# Mutating a minibinder against a GntR-type protein

The target is an HTH gntR-type domain-containing protein from Bacteroidales.

Target sequence: MQFKENQTIYLQIAERISDEILLGHYAIGSRIPSVREYAALVEVNANTVMRSYEFLQTQSIIFNKRGIGFFVSPDAKIKIKSYRRNEFLKNELQRFFIQIYTLNISMEEIDLMYKQFIDKLNSKTSNAQL

Starting binder sequence: GAGEEAEDRELALLGEYLTQARGIVQAFQAAPDDPGRQRRLYRRFLRLFARASRALPNNVDMRETFEDYLAILDAAQ

Computed backbone of the complex, before any changes:
Amino acid sequence: MQFKENQTIYLQIAERISDEILLGHYAIGSRIPSVREYAALVEVNANTVMRSYEFLQTQSIIFNKRGIGFFVSPDAKIKIKSYRRNEFLKNELQRFFIQIYTLNISMEEIDLMYKQFIDKLNSKTSNAQL
Amino acid sequence: GAGEEAEDRELALLGEYLTQARGIVQAFQAAPDDPGRQRRLYRRFLRLFARASRALPNNVDMRETFEDYLAILDAAQ
């Protein structure tokens, strides 16, 4: 597994596991690999994978049955999407607001551009269906 | 061998401390209207962190995870 520079490795592993759940590699309610098994799969220190599993547990994406293993939570997909939405709103959107504020771009301009983007996206989807 | 068994024991110990830490944080977050219980949980967390630090003195992942949890508890007070 390749990792991005200047990004916390344990969060990148957590993101990969979240993707594997969303894509159906790990079914809702199914057992996922042990920490040591996953560490071997991605060739990362087991302590780092434990930290990734800890993070996923704090987000209610996975849970532990002591002595048995780790399992995909029943609402894992909803929790993944909620976490990703909140991270975008907390971090990416705030950075965006600073940029448009410093560039004197009005929210009216942004609203117009967003509506045009949505119209273009819907036009492409309709054409693809036709 | 012996090195591999020591690593497995450390990993298991890390998992136990993290499970306990998460439990305290969850109980703290579940009691927003009970500042007395929150203070008791906060002190319990600090004692757990001290024990984990003595048991796993060179484990960066343990320390940083506990520090992240502590920041959550501190922000709520």

Every structure and outcome here is a computed prediction, and none has been measured.

## Helix 1 and the target's Met50 patch

Round 1 makes Leu11→Ser in the binder's first helix, where leucine rests against target Val35, Ala46 and Met50. Does this do anything to binding at all?

Result: Yes, it greatly weakens predicted binding, and the binder can no longer be placed reliably. Serine is probably too small and polar to cover this hydrophobic patch. The starting design remains the template, the best so far and the base for the next mutation.

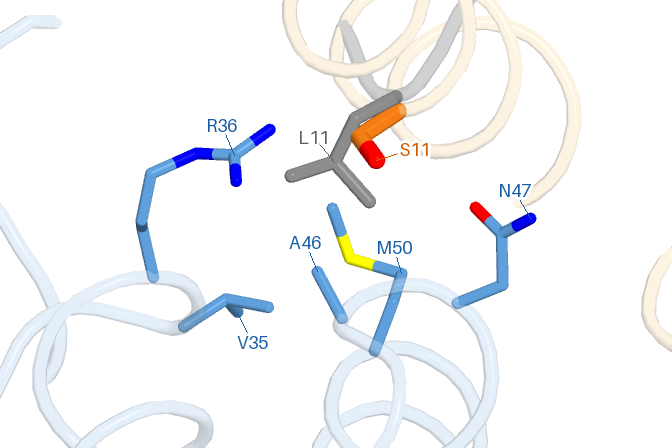
Leu11→Ser overlaid on the template's pose, with the old side chain gray, the new one orange, and target Val35, Arg36, Ala46, Asn47 and Met50 blue. Each close-up shows one of several predicted models, with close polar atoms joined by dashes; the text counts only contacts that most of the models share.

## Helix 3 and the target's Arg51

Round 2 makes Thr65→Lys, replacing a hydrogen-bond partner of target Arg51. Does that help or harm binding?

Result: It harms predicted binding severely, leaving no dependable model of the complex. Lysine likely gives up the hydrogen bond while bringing a long, positive side chain toward another positive charge.

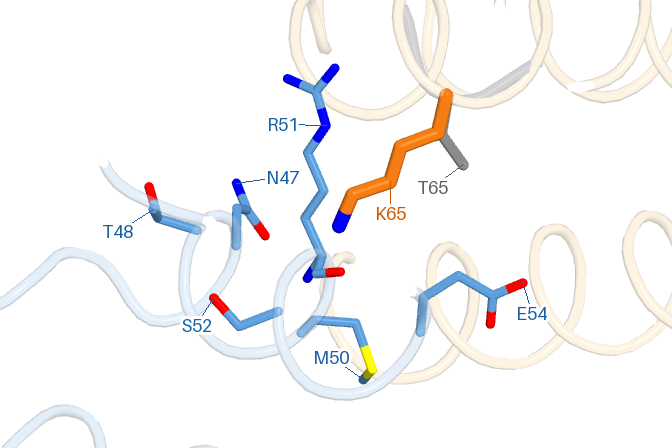
Thr65→Lys overlaid on the template's pose, near target Arg51 and its neighbors.

Round 3 makes Asp68→Ile, where the aspartate forms a salt bridge with target Arg51. What does this do to affinity?

Result: Predicted affinity falls sharply, and the binder's placement becomes uncertain. Isoleucine offers the arginine neither charge nor a side-chain hydrogen bond, which plausibly explains the loss.

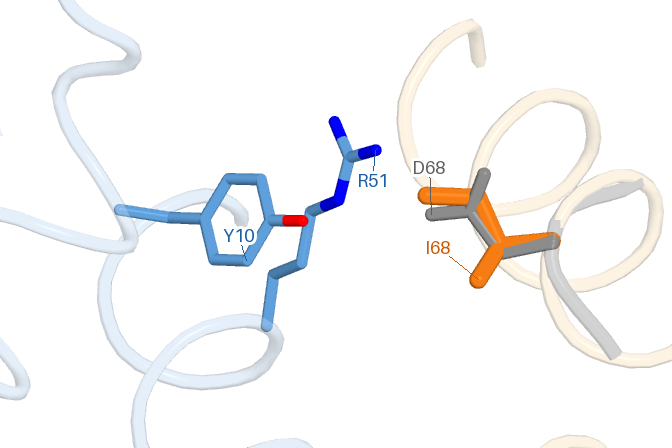
Asp68→Ile overlaid on the template's pose, near target Tyr10 and Arg51.

Round 4 makes Glu64→Arg at another binder position salt-bridged to target Arg51. Does binding change?

Result: Yes, it is predicted to weaken. The new contacts cannot be trusted, but reversing the charge would be expected to turn attraction into repulsion.

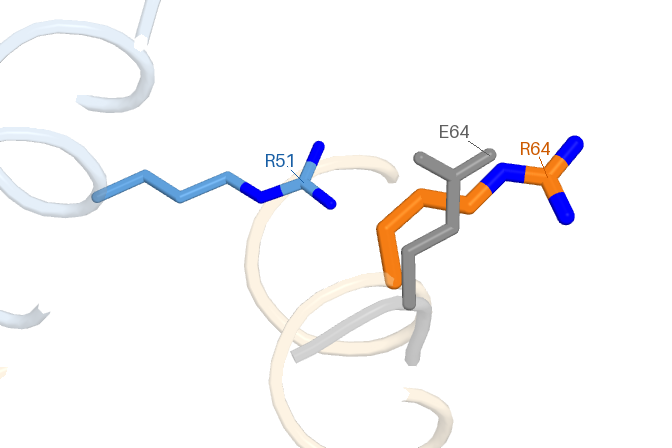
Glu64→Arg beside target Arg51.

Round 5 makes Asp61→Glu. The aspartate touches target Asn47 and Arg51, forming a salt bridge with the latter. Does an extra methylene help or harm?

Result: It helps predicted binding. Glutamate keeps those contacts and also lies against target Thr48, making a hydrogen bond to it. The longer reach seems to add a partner without sacrificing the charge pair. Glu61 joins the template.

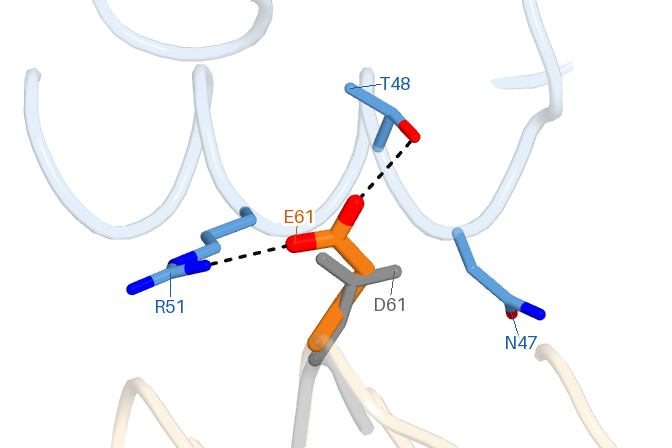
Asp61→Glu with target Asn47, Thr48 and Arg51.

Round 6 makes Glu61→Pro, replacing the glutamate that now spans target Asn47, Thr48 and Arg51. What happens to affinity?

Result: Computed affinity drops. Proline touches the same residues but loses the hydrogen bond and salt bridge, suggesting that polar bonding matters here beyond mere contact. The template keeps Glu61.

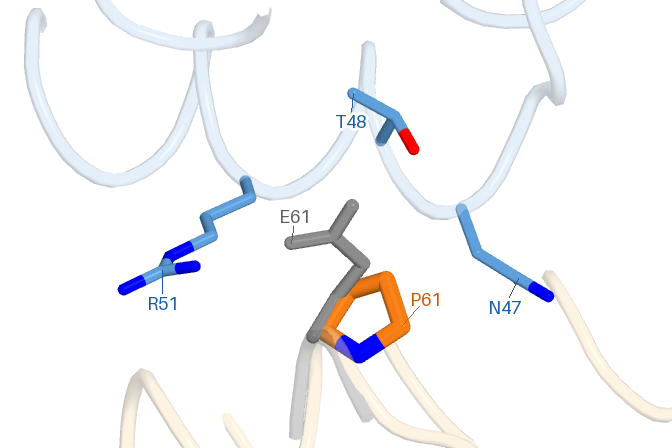
Glu61→Pro with target Asn47, Thr48 and Arg51.

## Helix 1 near the target's Glu54 and Gln57

Round 7 makes Leu18→Phe, where leucine leans on target Glu54. Does an aromatic ring do anything to binding?

Result: Yes, it strengthens predicted binding. Phenylalanine still meets Glu54 and also reaches target Met50. Its broad ring probably fills the space more completely, and methionine is a good partner for aromatics. Phe18 is carried forward.

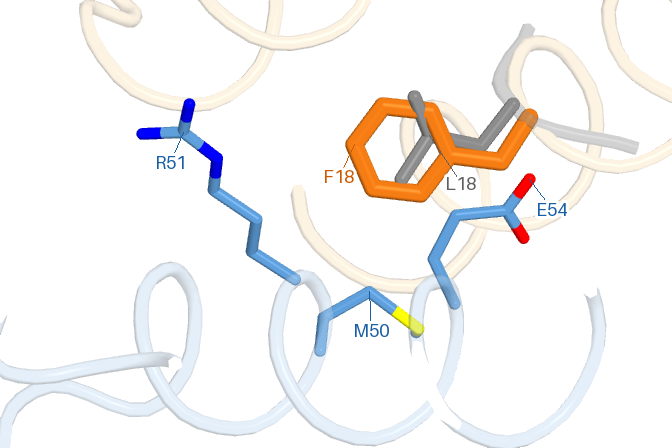
Leu18→Phe with target Met50, Arg51 and Glu54.

Round 8 makes Gln26→Arg at a binder position with no lasting target contact. Does it help or harm?

Result: Neither, really, in the prediction. Arginine hydrogen-bonds to the backbone of target Gln57, while binder Tyr69 trades packing against target Thr58 for a hydrogen bond. A bond at the rim may gain little over one to water. The template keeps Gln26.

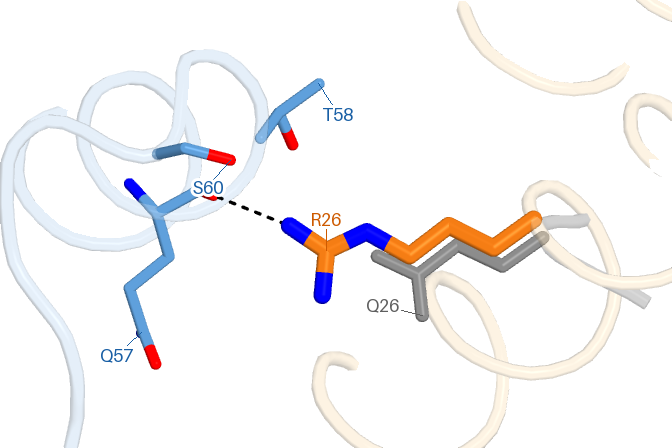
Gln26→Arg with target Gln57, Thr58 and Ser60.

## Helices 3 and 2

Round 9 repeats Glu64→Arg, now on the template carrying Phe18 and Glu61. Glu64 still pairs with target Arg51. What does the mutation do to affinity in this setting?

Result: It again lowers predicted affinity. This time Arg64 is modelled against target Arg51, positive beside positive. Elsewhere, binder Glu4 gains a salt bridge to target Arg36 and binder Asn59 a hydrogen bond to target Asn47, which loses its contact with binder Leu14. These gains apparently cannot replace the original charge pair.

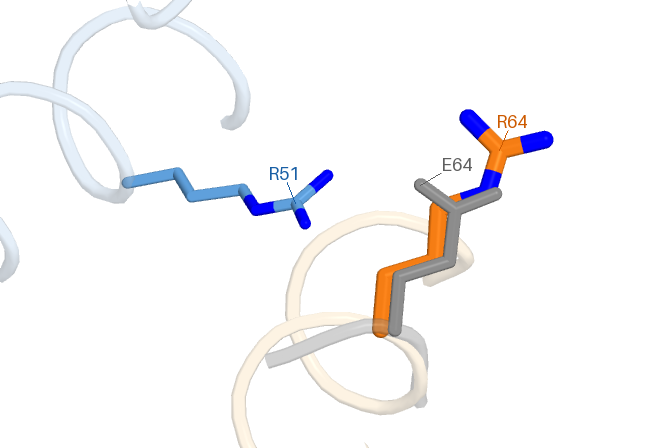
Glu64→Arg beside target Arg51.

Round 10 makes Tyr42→Arg in binder helix 2, where tyrosine has no consistent contact with the target. Does this affect binding at all?

Result: Yes, predicted binding strengthens, and Arg42 enters the template. The arginine has no consistent target partner either, so the contacts do not explain the gain.

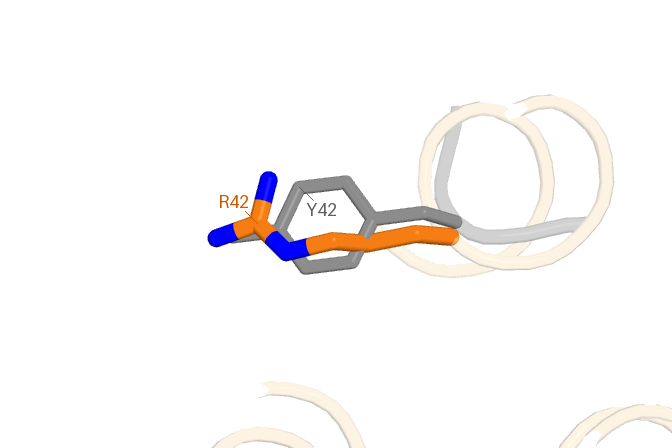
Tyr42→Arg, with no target residue close enough to draw.

## Helix 1 from the target's Met50 to Arg36

Round 11 makes Phe18→Arg. In the current template, the ring sits against target Met50, Arg51 and Glu54. Does arginine help or harm?

Result: It harms predicted binding badly, and no trustworthy arrangement emerges. Although arginine could in principle pair with target Glu54, it probably sacrifices the ring's hydrophobic packing and crowds the positive charge of target Arg51.

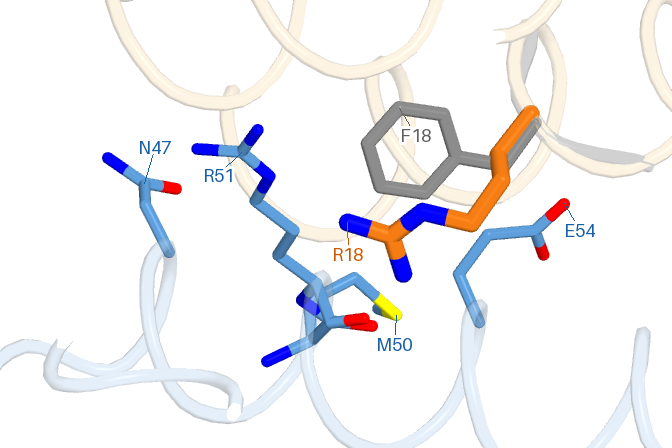
Phe18→Arg overlaid on the template's pose, near target Asn47, Met50, Arg51 and Glu54.

Round 12 makes Glu7→Gln, at a binder residue whose backbone hydrogen-bonds to target Arg36. What does removing the charge do to affinity?

Result: Nothing meaningful; predicted affinity holds steady. Glutamine also hydrogen-bonds to Arg36, while binder Arg22 loses its packing against target Glu54. The charge at position 7 seems dispensable, as fits a backbone contact. The template keeps Glu7.

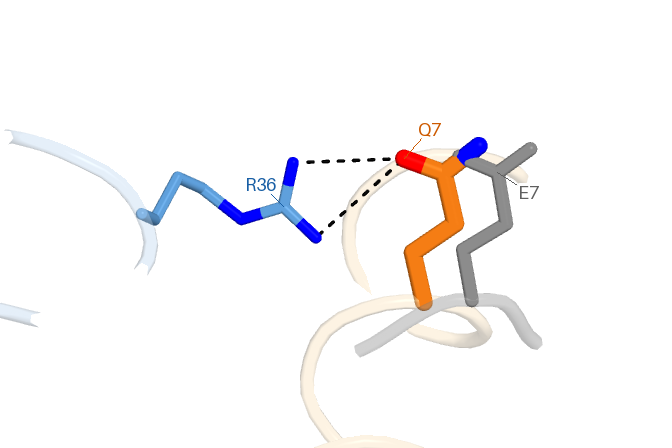
Glu7→Gln beside target Arg36.

Round 13 makes Asp8→Trp next door, where the aspartate forms a salt bridge with target Arg36. Does binding respond?

Result: Yes, it is predicted to weaken greatly, with no reliable placement of the binder. Tryptophan cannot supply the salt bridge, and its bulk may also interfere. Neighboring acids can evidently have quite different jobs.

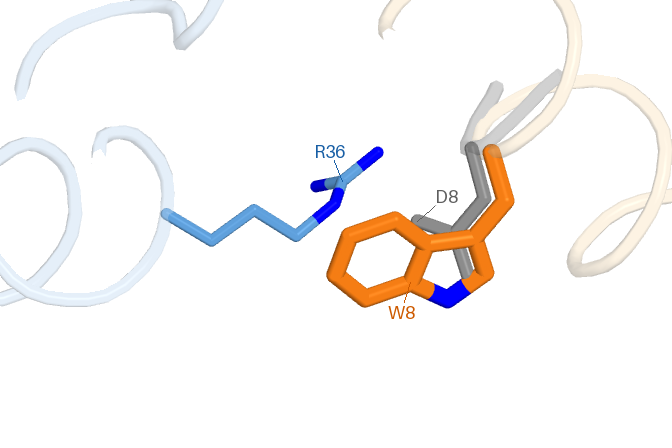
Asp8→Trp overlaid on the template's pose, near target Arg36.

## Position 64 on helix 3

Round 14 makes Glu64→Tyr, exchanging the salt-bridge partner of target Arg51 for a neutral aromatic. Does that help or harm?

Result: It harms predicted binding by a wide margin. Tyrosine lies against Arg51, and binder Asn59 gains a hydrogen bond to target Asn47. Binder Arg22, however, loses its packing with target Glu54 and its hydrogen bond to target Gln57. Since both neutral and positive replacements fare poorly, losing the acid is the likely common cause.

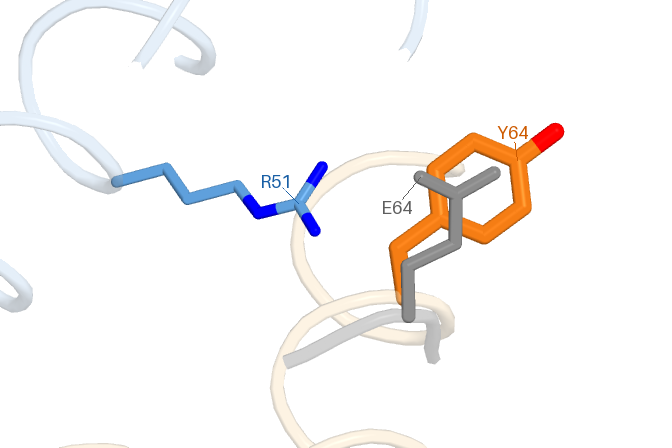
Glu64→Tyr beside target Arg51.

## The N-terminal stretch of helix 1

Round 15 makes Ala6→Glu, where alanine has no stable target contact. What does the added charge do to affinity?

Result: Computed affinity stays about the same. Binder Arg22 picks up contact with target Thr58, but the glutamate finds no steady partner, probably leaving its charge little to contribute. The template keeps Ala6.

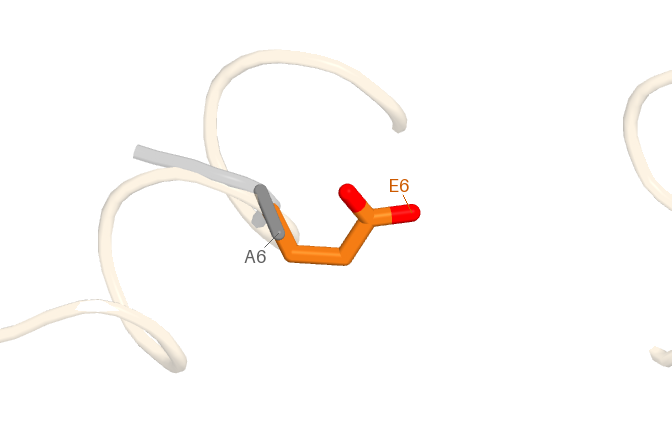
Ala6→Glu, with no target residue near enough to show.

Round 16 makes Ala2→Glu near the binder's tip, also without a persistent target contact. Does this do anything to binding?

Result: Not really, it is predicted to be neutral. Glutamate likewise seems too remote to engage the target, and the mutation is not kept.

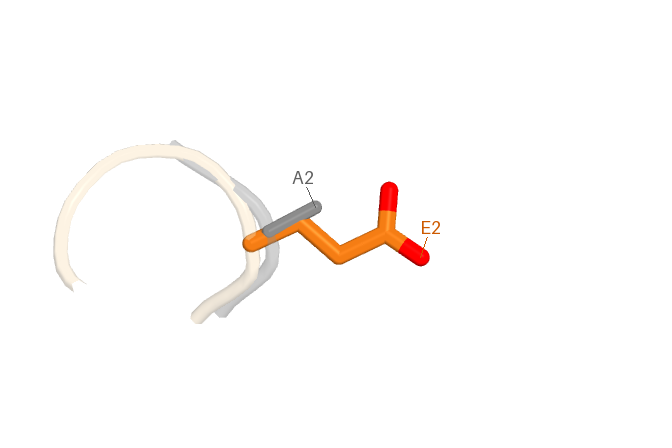
Ala2→Glu, with no target residue within drawing range.

Round 17 makes Leu11→Tyr. Leucine now nestles among target Val35, Arg36, Ala46 and Met50. Does a larger side chain help or harm?

Result: It harms predicted binding severely. Tyrosine touches the same residues, and binder Tyr69 switches from packing to hydrogen bonding with target Thr58. These contacts alone do not explain the drop. Taken with serine, the result suggests a site particular about both size and nonpolar character.

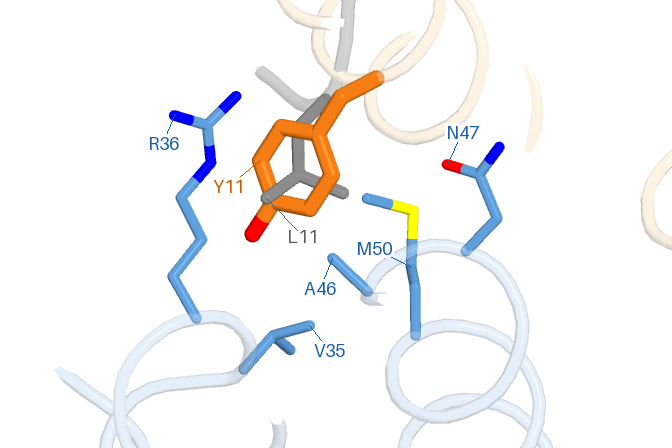
Leu11→Tyr with target Val35, Arg36, Ala46, Asn47 and Met50.

## The whole interface

The best design is Leu18→Phe/Tyr42→Arg/Asp61→Glu. It is predicted to bind far better than the starting design, with a confidently modelled interface.

Final binder sequence: GAGEEAEDRELALLGEYFTQARGIVQAFQAAPDDPGRQRRLRRRFLRLFARASRALPNNVEMRETFEDYLAILDAAQ

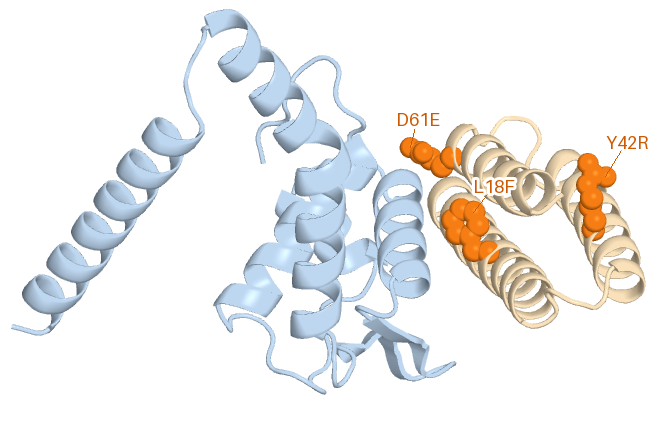
The final complex, with the target pale blue, the binder pale orange, and the side chains of binder Phe18, Arg42 and Glu61 as orange spheres.

What, then, does this target want? The predictions favor acidic and polar partners around its Arg51: binder Glu61, Glu64 and Asp68 for salt bridges, and Thr65 for a hydrogen bond. At position 61, glutamate does best of those tried, probably because it also reaches target Thr48.

Around target Met50, they favor hydrophobic side chains sized to each site, with leucine at binder position 11 and phenylalanine at 18. Binder position 8 appears to need its acid facing target Arg36. Binder Leu14, Arg22 and Tyr69 also line the interface, though their alternatives are untested, and Arg42 is favored for reasons the contacts leave open.

The predictions argue against positive charges near target Arg51, against trading the salt-bridging acids for uncharged residues, and against either a small polar residue or a bulky tyrosine at binder position 11. The charge changes tried at peripheral binder positions 2, 6, 7 and 26 make little predicted difference.